# Fitting a minibinder to the protease Prp

A cysteine, the residue that gives this enzyme family its name, sits at one end of a largely helical binding site. Our target is the ribosomal processing cysteine protease Prp from Urinicoccus massiliensis, and the binder is a 67-residue miniprotein.

Target: MIQIDVYDVEGILTGFKAKGHAGNNQGEYDLVCAAVSILTQTCVESLHQVAGLAEKDIPYQMEDGFLSVKIDPATAEDKTIQIIFQTMVCGLEMIEKTARPYLKITGGKKC

Starting binder: MFDFLFSVSPELAKKFKKLEKKVKKKLKKLAKKASDADDDDEIHDLVFDFFKEVIKLVRELLEENAS

Predicted structure:
Amino acid sequence: MIQIDVYDVEGILTGFKAKGHAGNNQGEYDLVCAAVSILTQTCVESLHQVAGLAEKDIPYQMEDGFLSVKIDPATAEDKTIQIIFQTMVCGLEMIEKTARPYLKITGGKKC
Amino acid sequence: MFDFLFSVSPELAKKFKKLEKKVKKKLKKLAKKASDADDDDEIHDLVFDFFKEVIKLVRELLEENAS
């Protein structure tokens, strides 16, 4: 199961943690892993390329089966950054509805 | 910076790499349009539309590979 924790400070989305077991490379779980990878990493790239954050302002950790991003709340108040996070969460929630029990999302605002 | 967050089968990885290339192209175009935009509401619409398209592409790939 992939677990995604969405971080917020008083309703301002500040980041997320995506963690899963190293895949068994089978069936629907493998598909869900790939979909989550695209959505979460597209979010991180958008913070840099669209919202204009320097890499030093996007502190993230990425390993096999783990991605964590946490943006300073004052920086995250930027409306473009909020839209980036919100749309990623909406995409992940869509996957969660169709991919139970492979994906669980906690925190953040439901789409 | 796109790497697979989780290990996936080689066949699926190849298909998602093609999707990754499409996403990177669209993101580059989005970044240029956002930098040229005069209105913050335009930027937000562009970002929203971009992610809707990415989600659509992911859904299509998932449906294509469902048996």

The binder lays its N-terminal loop near target Cys33 and rests two helices against the target's own. Every complex here is modeled, so structures and binding outcomes alike are predictions rather than measurements. Each design mutates the running best, initially the starting binder.

## Design 1

The Leu27Gln + Lys28Tyr + Phe51Tyr variant should bind less tightly than the running best. In the binder's first helix, Gln27 hydrogen-bonds to target Thr42 and Ser46, while Tyr28 finds no steady partner. In the second, Tyr51 bonds to the backbone of target Cys43 but loses Thr42, Ser46 and Ile84. The new hydrogen bonds may not repay the burial of polar groups.

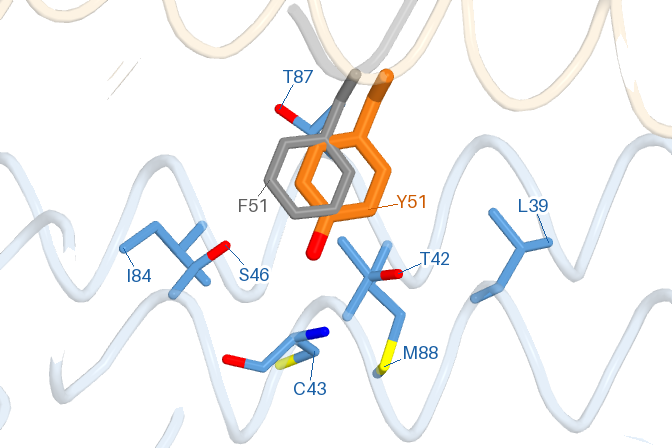
Phe51Tyr near target Cys43 and Thr87, with the old side chain gray, the new one orange and target residues blue. Each close-up shows one of several predicted models, with close polar atoms joined by dashes; the text counts only contacts that most of the models share.

## Design 2

Binding-wise, Leu5Val + Val47Ala + Ile55Met is predicted to be impaired. Previously, binder Leu5 lay against target Phe66, Val47 against Ile83 and Ile84, and Ile55 against Gly91 and Met94. The variant cannot be placed reliably, so the contacts don't identify a cause.

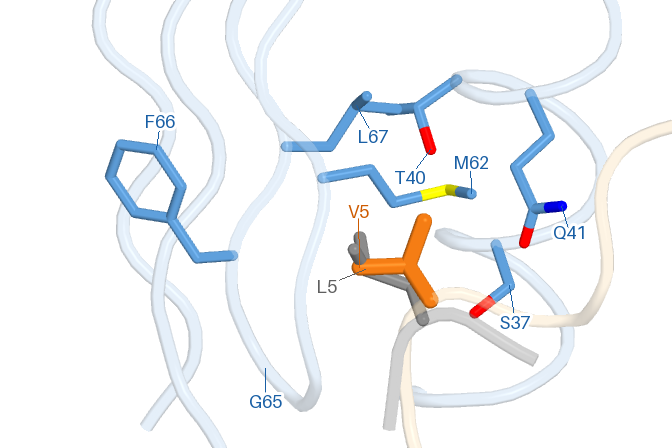
Leu5Val beside target Gly65, Phe66 and Leu67.

## Design 3

Here's what Phe2Glu + Phe4Tyr does to this binder: it lowers predicted affinity. Binder Tyr4 settles against target Ser37 and Gln41, but Glu2 gives up the old ring's hold on Gln41, Thr42 and Glu45. An acid plausibly makes a poor neighbor for that target glutamate.

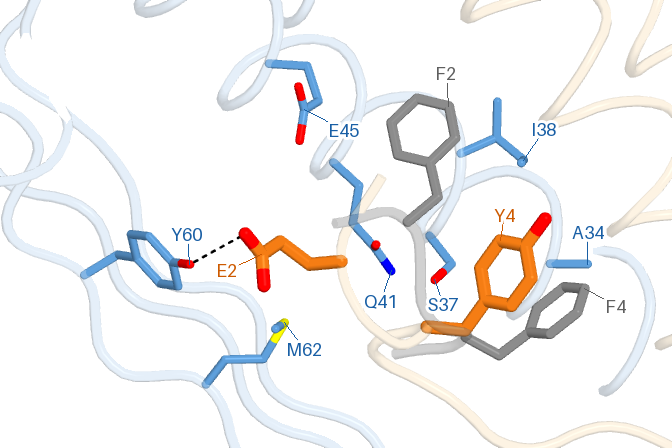
Phe2Glu and Phe4Tyr near target Ser37, Gln41 and Glu45.

## Design 4

Consider Phe4Gln + Lys28Leu, which is expected to worsen binding. Binder Gln4 loses the ring's faint contact with target Ser37 and Gln41, and Leu28 only grazes target Gln49, as lysine did. Such small changes leave the result unexplained.

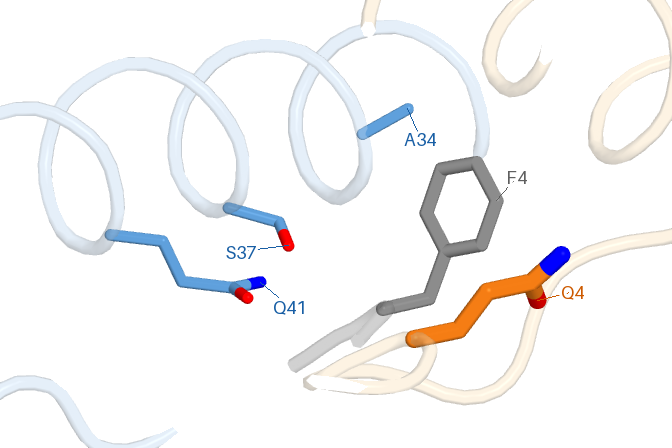
Phe4Gln near target Ser37 and Gln41.

## Design 5

With Phe48Leu + Leu61Phe included, the binder is predicted to outbind the running best. Along its second helix, position 48 switches from target Thr87 to Ile83, and Phe61 reaches target Leu31 and Ala34, where leucine had no steady contact. Both pair hydrophobic surfaces, and either could be responsible. This becomes the running best.

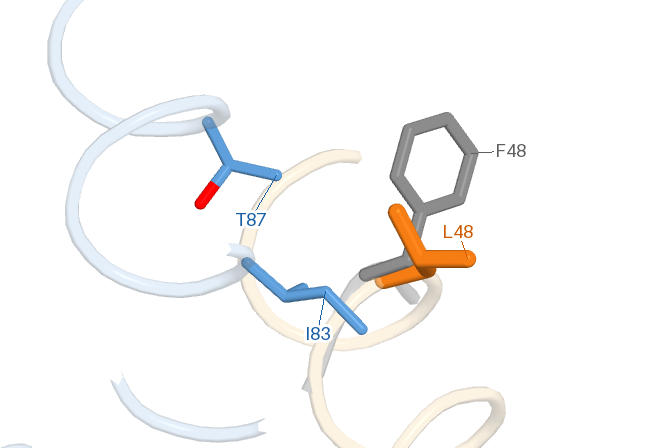
Phe48Leu beside target Ile83 and Thr87.

## Design 6

Next is Ser7Thr + Leu12Gln + Ala31His, and the result is a much looser binder in the model. Binder Thr7 hydrogen-bonds to target Asp64, and His31 to the backbone of target Gln49. However, Gln12 loses target Asp30 and puts a polar amide against target Leu31, a possible mismatch.

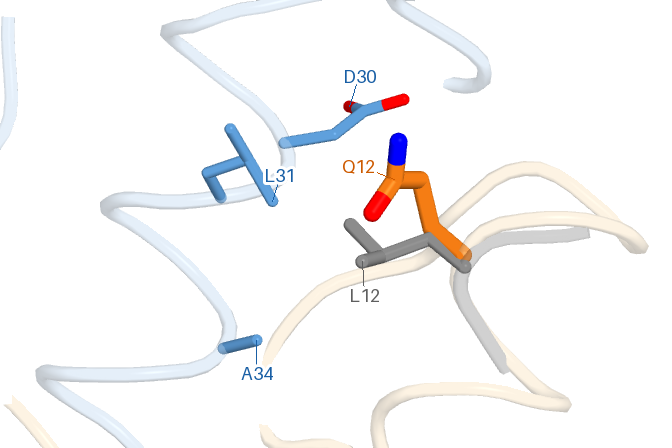
Leu12Gln beside target Asp30 and Leu31.

## Design 7

The Val23Gln + Phe50Ser variant should bind far less tightly than the running best. The original side chains, one from each binder helix, both covered target Thr42. No dependable complex emerges with their polar replacements, which may disrupt that cover or the binder's own core.

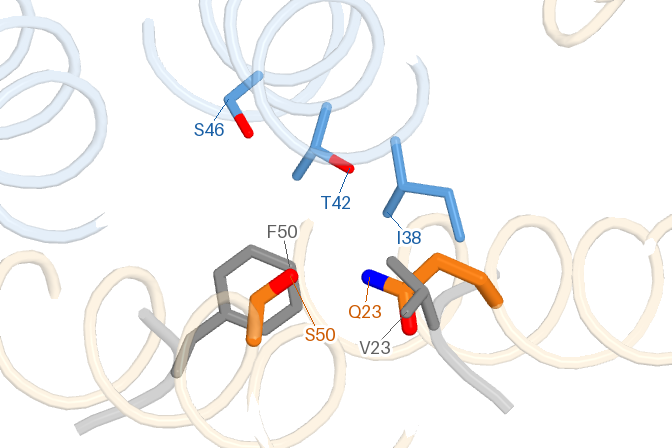
Val23Gln and Phe50Ser around target Thr42.

## Design 8

For Phe4Asn + Phe50Thr, modeled binding is impaired. Binder Asn4 trades contact with target Ala34 for a hydrogen bond to Ser37. Thr50 falls short of target Thr42, and binder Val23 slips off it too. This again hints that Thr42 prefers nonpolar cover.

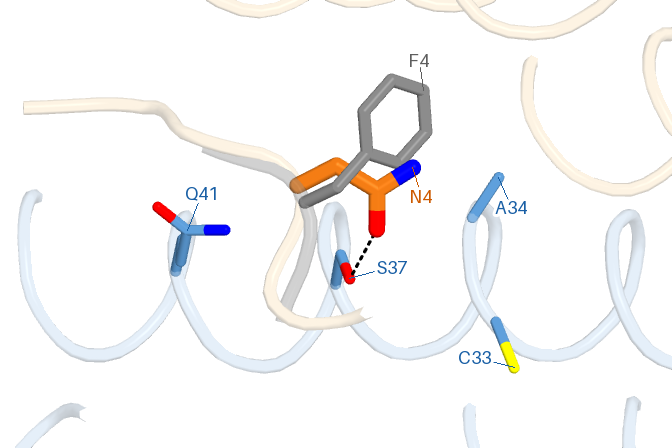
Phe4Asn near target Ala34 and Ser37.

## Design 9

Here's what Asp3His + Leu12Val + Ala66Met does: it raises predicted affinity. Binder His3 loses a backbone hydrogen bond to target Gln41, while Val12 retains target Asp30 and Leu31. Near the C-terminus, Met66 spreads across target Glu28, Leu31 and Val32, where alanine only brushed Leu31. That longer reach may help, though its effect isn't isolated. All three mutations carry forward.

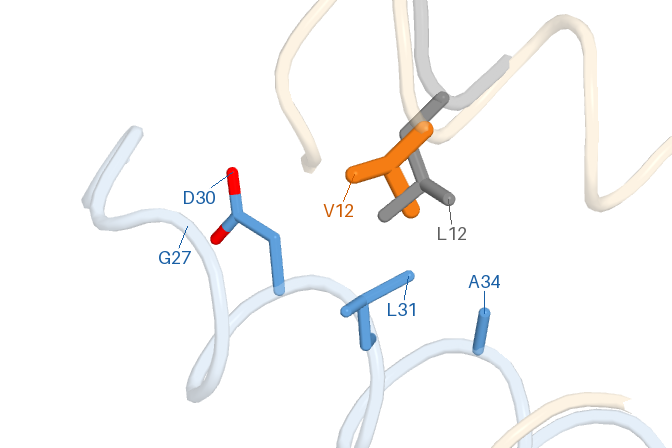
Leu12Val beside target Asp30 and Leu31.

## Design 10

Consider Leu5Ile + Lys52Leu, which is expected to leave binding about the same. Binder Ile5 loses target Phe66 but keeps Ser37, Leu67 and the backbone hydrogen bond to Gly65. Neither residue at binder position 52 steadily touches the target. The running best stays.

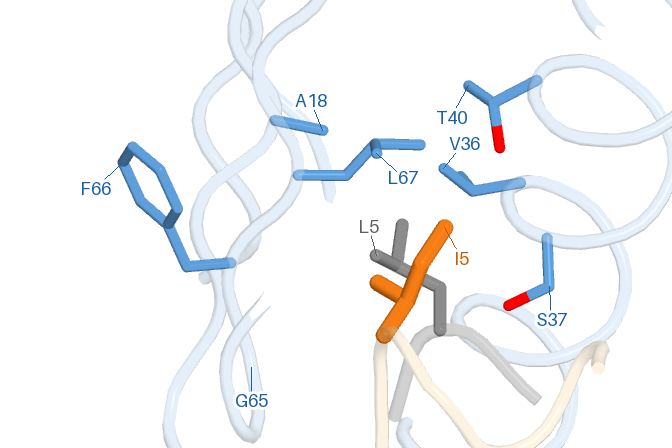
Leu5Ile among target Ser37, Gly65 and Leu67.

## Design 11

With Phe51Met + Ser67His, the binder should track the running best closely. Its Met51 keeps target Thr87 and adds Met88, while releasing Thr42, Ser46 and Ile84. His67 still hydrogen-bonds to target Glu28. A flexible hydrophobe apparently substitutes for the ring, but neither mutation is kept.

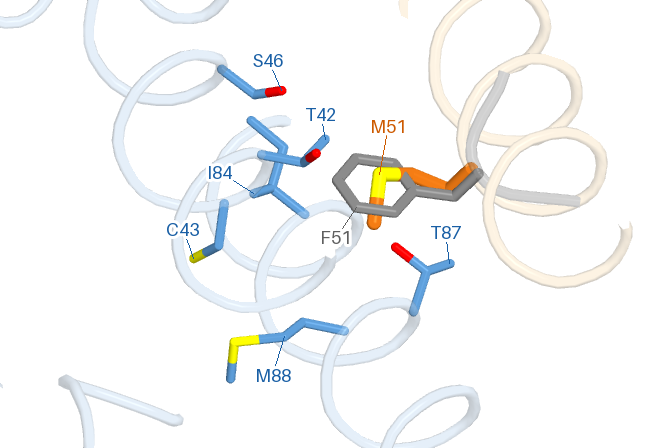
Phe51Met near target Thr87 and Met88.

## Design 12

Now comes Phe6Tyr + Val23Tyr + Phe51Ile, giving a far looser predicted binder. Binder Tyr6, still beside target Cys33, adds hydrogen bonds to Tyr29 and Asp30, and Tyr23 adds one to target Thr42. Ile51 retains only target Thr87. Lost packing at 51 or crowding at 23 could outweigh those bonds.

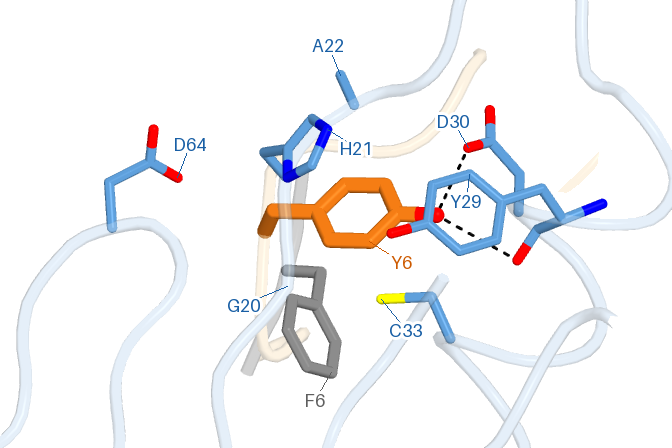
Phe6Tyr near target Tyr29, Asp30 and Cys33.

## Design 13

The Phe6Ala + Val8Arg + Ala31Ser variant should bind about as well as the running best, and is set aside. Binder Ala6 vacates the pocket at target Gly20 and Cys33, Arg8 moves from target Asp30 to Asn25, and Ser31 hydrogen-bonds to target Gln49's backbone. Neighbors may compensate for the missing ring: binder Leu5 reaches target Cys33, and Phe4 gains a backbone bond to target Gly65.

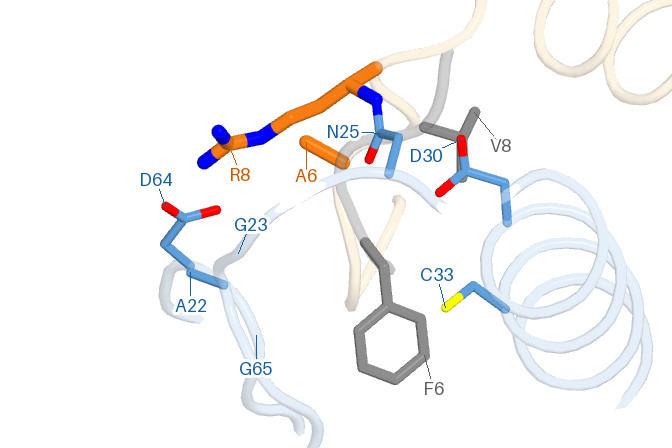
Phe6Ala and Val8Arg near target Asn25, Asp30 and Cys33.

## Design 14

Binding-wise, Phe6Tyr + Ser67Glu is predicted to be essentially unchanged, so neither mutation stays. Binder Tyr6 reaches target His21 and Ala22 and bonds to Tyr29's backbone, while Glu67 loses the hydrogen bond to target Glu28. Tyrosine seems tolerated here, shifting suspicion in design 12 toward positions 23 and 51.

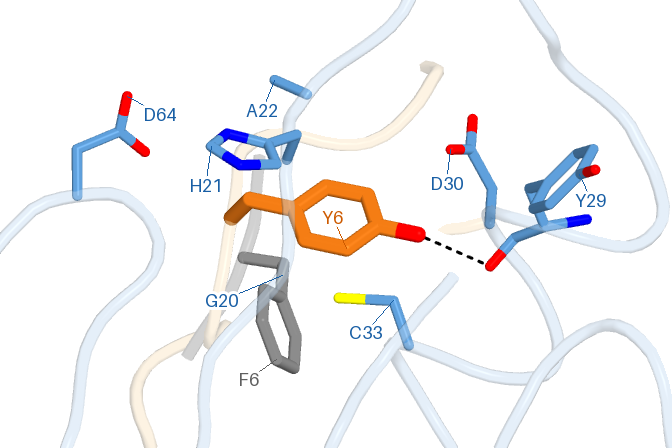
Phe6Tyr among target His21, Ala22 and Tyr29.

## Design 15

Here's what Leu5Ile + Phe51Met + Phe61Leu does: it keeps predicted affinity roughly level. Binder Ile5 adds a backbone hydrogen bond to target Ser37, and Met51 again favors target Thr87 and Met88. Leu61 releases target Leu31 and Ala34, though binder Phe16 picks up Leu31. The ring at 61 thus looks dispensable in this combination. The running best is retained.

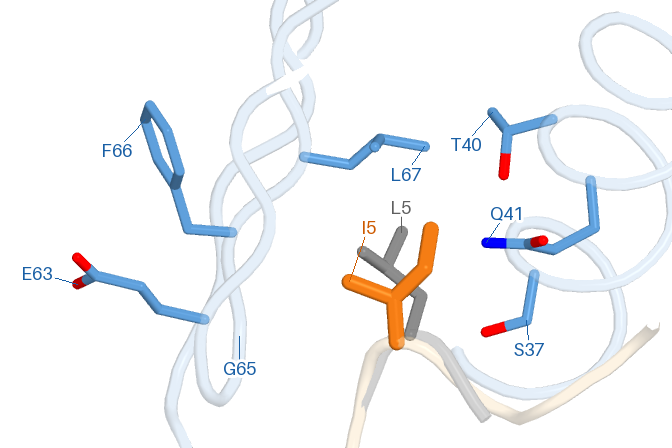
Leu5Ile near target Ser37, Phe66 and Leu67.

## Design 16

Consider Phe4Pro + Leu5Ile, which is predicted to improve binding. Binder Pro4 touches the target only lightly, as phenylalanine did. Ile5 makes backbone hydrogen bonds to target Ser37 and Gly65, and binder Phe6 shifts toward target His21, Ala22 and Tyr29. Since earlier Ile5 designs were neutral, proline may be helping by stiffening the loop, though it is never tested alone. This is the new running best.

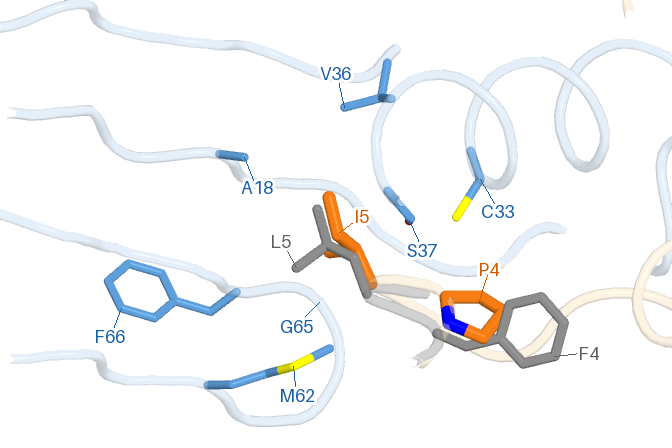
Phe4Pro and Leu5Ile near target Cys33, Ser37 and Gly65.

## Design 17

With Ile43Lys + His44Ala, the binder is expected to stay close to the running best. Early in its second helix, Ala44 keeps target Lys79 but loses Ile83 and a hydrogen bond to Thr80. Binder Lys43 now leans on Thr80, and binder Asp41 forms a salt bridge with Lys79, perhaps offsetting those losses. The pair is not adopted.

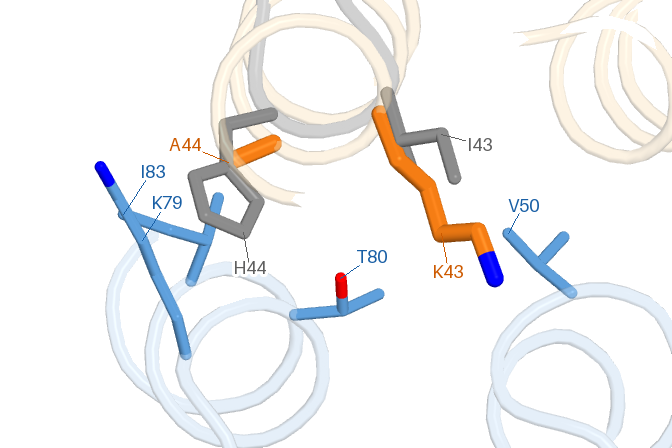
Ile43Lys and His44Ala near target Lys79, Thr80 and Ile83.

## Design 18

Here the mutations are Val8Arg + Val12Leu + His44Ser, and the modeled binder is much looser. Its Arg8 loses target Asp30 and Cys33, Leu12 keeps only target Leu31, and Ser44 merely skims target Lys79 and Ile83. The whole binder shifts, pulling its Phe2 off target Gln41, Thr42 and Glu45. Arg8 and Leu12 each appeared in earlier running bests or their equals, so the combination may be the problem.

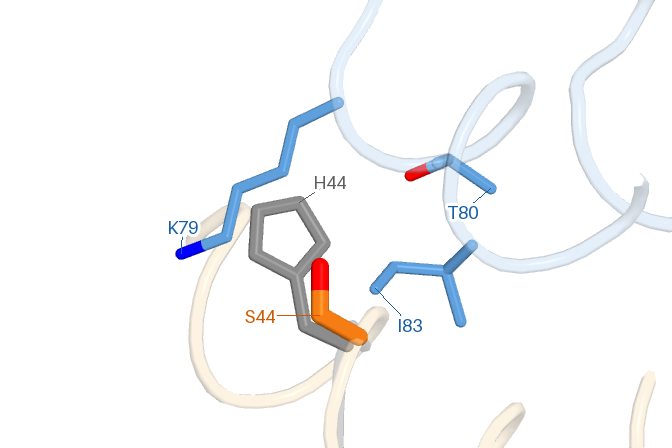
His44Ser near target Lys79, Thr80 and Ile83.

## Design 19

The Phe16Tyr + Val54Ala + Phe61Val variant should bind far less tightly than the running best. Binder Tyr16 keeps target Ala34 and Ile38 and hydrogen-bonds to Leu31's backbone. Ala54 loses light contact with target Ile38 and Leu39, and Val61 no longer reaches target Leu31 or Ala34. Shrinking both side chains probably leaves this hydrophobic stretch underfilled.

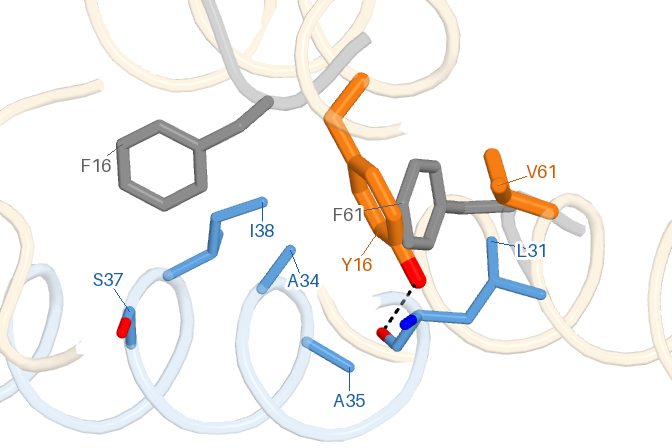
Phe16Tyr and Phe61Val around target Leu31, Ala34 and Ile38.

## What Prp wants from a binder

The overall best is design 16, which carries Asp3His + Phe4Pro + Leu5Ile + Leu12Val + Phe48Leu + Leu61Phe + Ala66Met. It is predicted to bind far better than the starting binder, with a confidently modeled interface.

Final binder: MFHPIFSVSPEVAKKFKKLEKKVKKKLKKLAKKASDADDDDEIHDLVLDFFKEVIKLVREFLEENMS

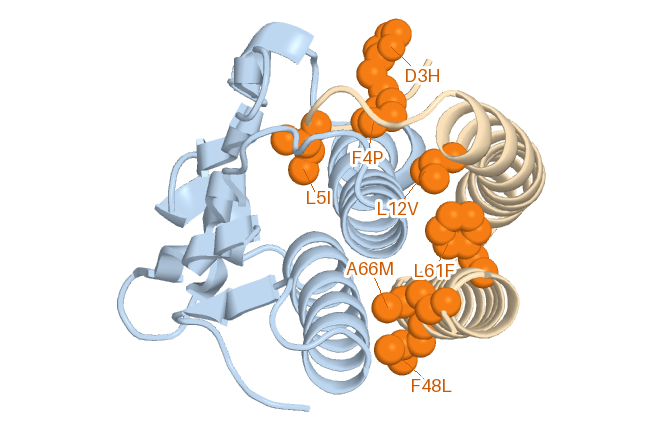
The final complex, with the target pale blue, the binder pale orange and side chains that differ from the start as orange spheres.

The predictions favor continuous nonpolar cover along the target helix running from Leu31 to Thr42. Binder Val12, Phe16, Val58, Phe61 and Leu62 cover its start, while Phe2, Val23 and Phe50 surround target Thr42. Binder position 51 suits phenylalanine or methionine against target Thr87, with Leu48 nearby on target Ile83.

In the binder's loop, the favored pairing is Pro4 with Ile5, whose backbone bonds to target Ser37 and Gly65. Binder position 6, despite facing the target's cysteine, tolerates tyrosine or even alanine in some combinations, and position 67 is also permissive.

Because mutations came in groups, individual preferences remain inferences. Still, the models argue against polar replacements at binder positions 2, 12, 23 and 50, and against shrinking neighboring hydrophobes together. On this target, extra hydrogen bonds rarely seem to make up for lost nonpolar packing.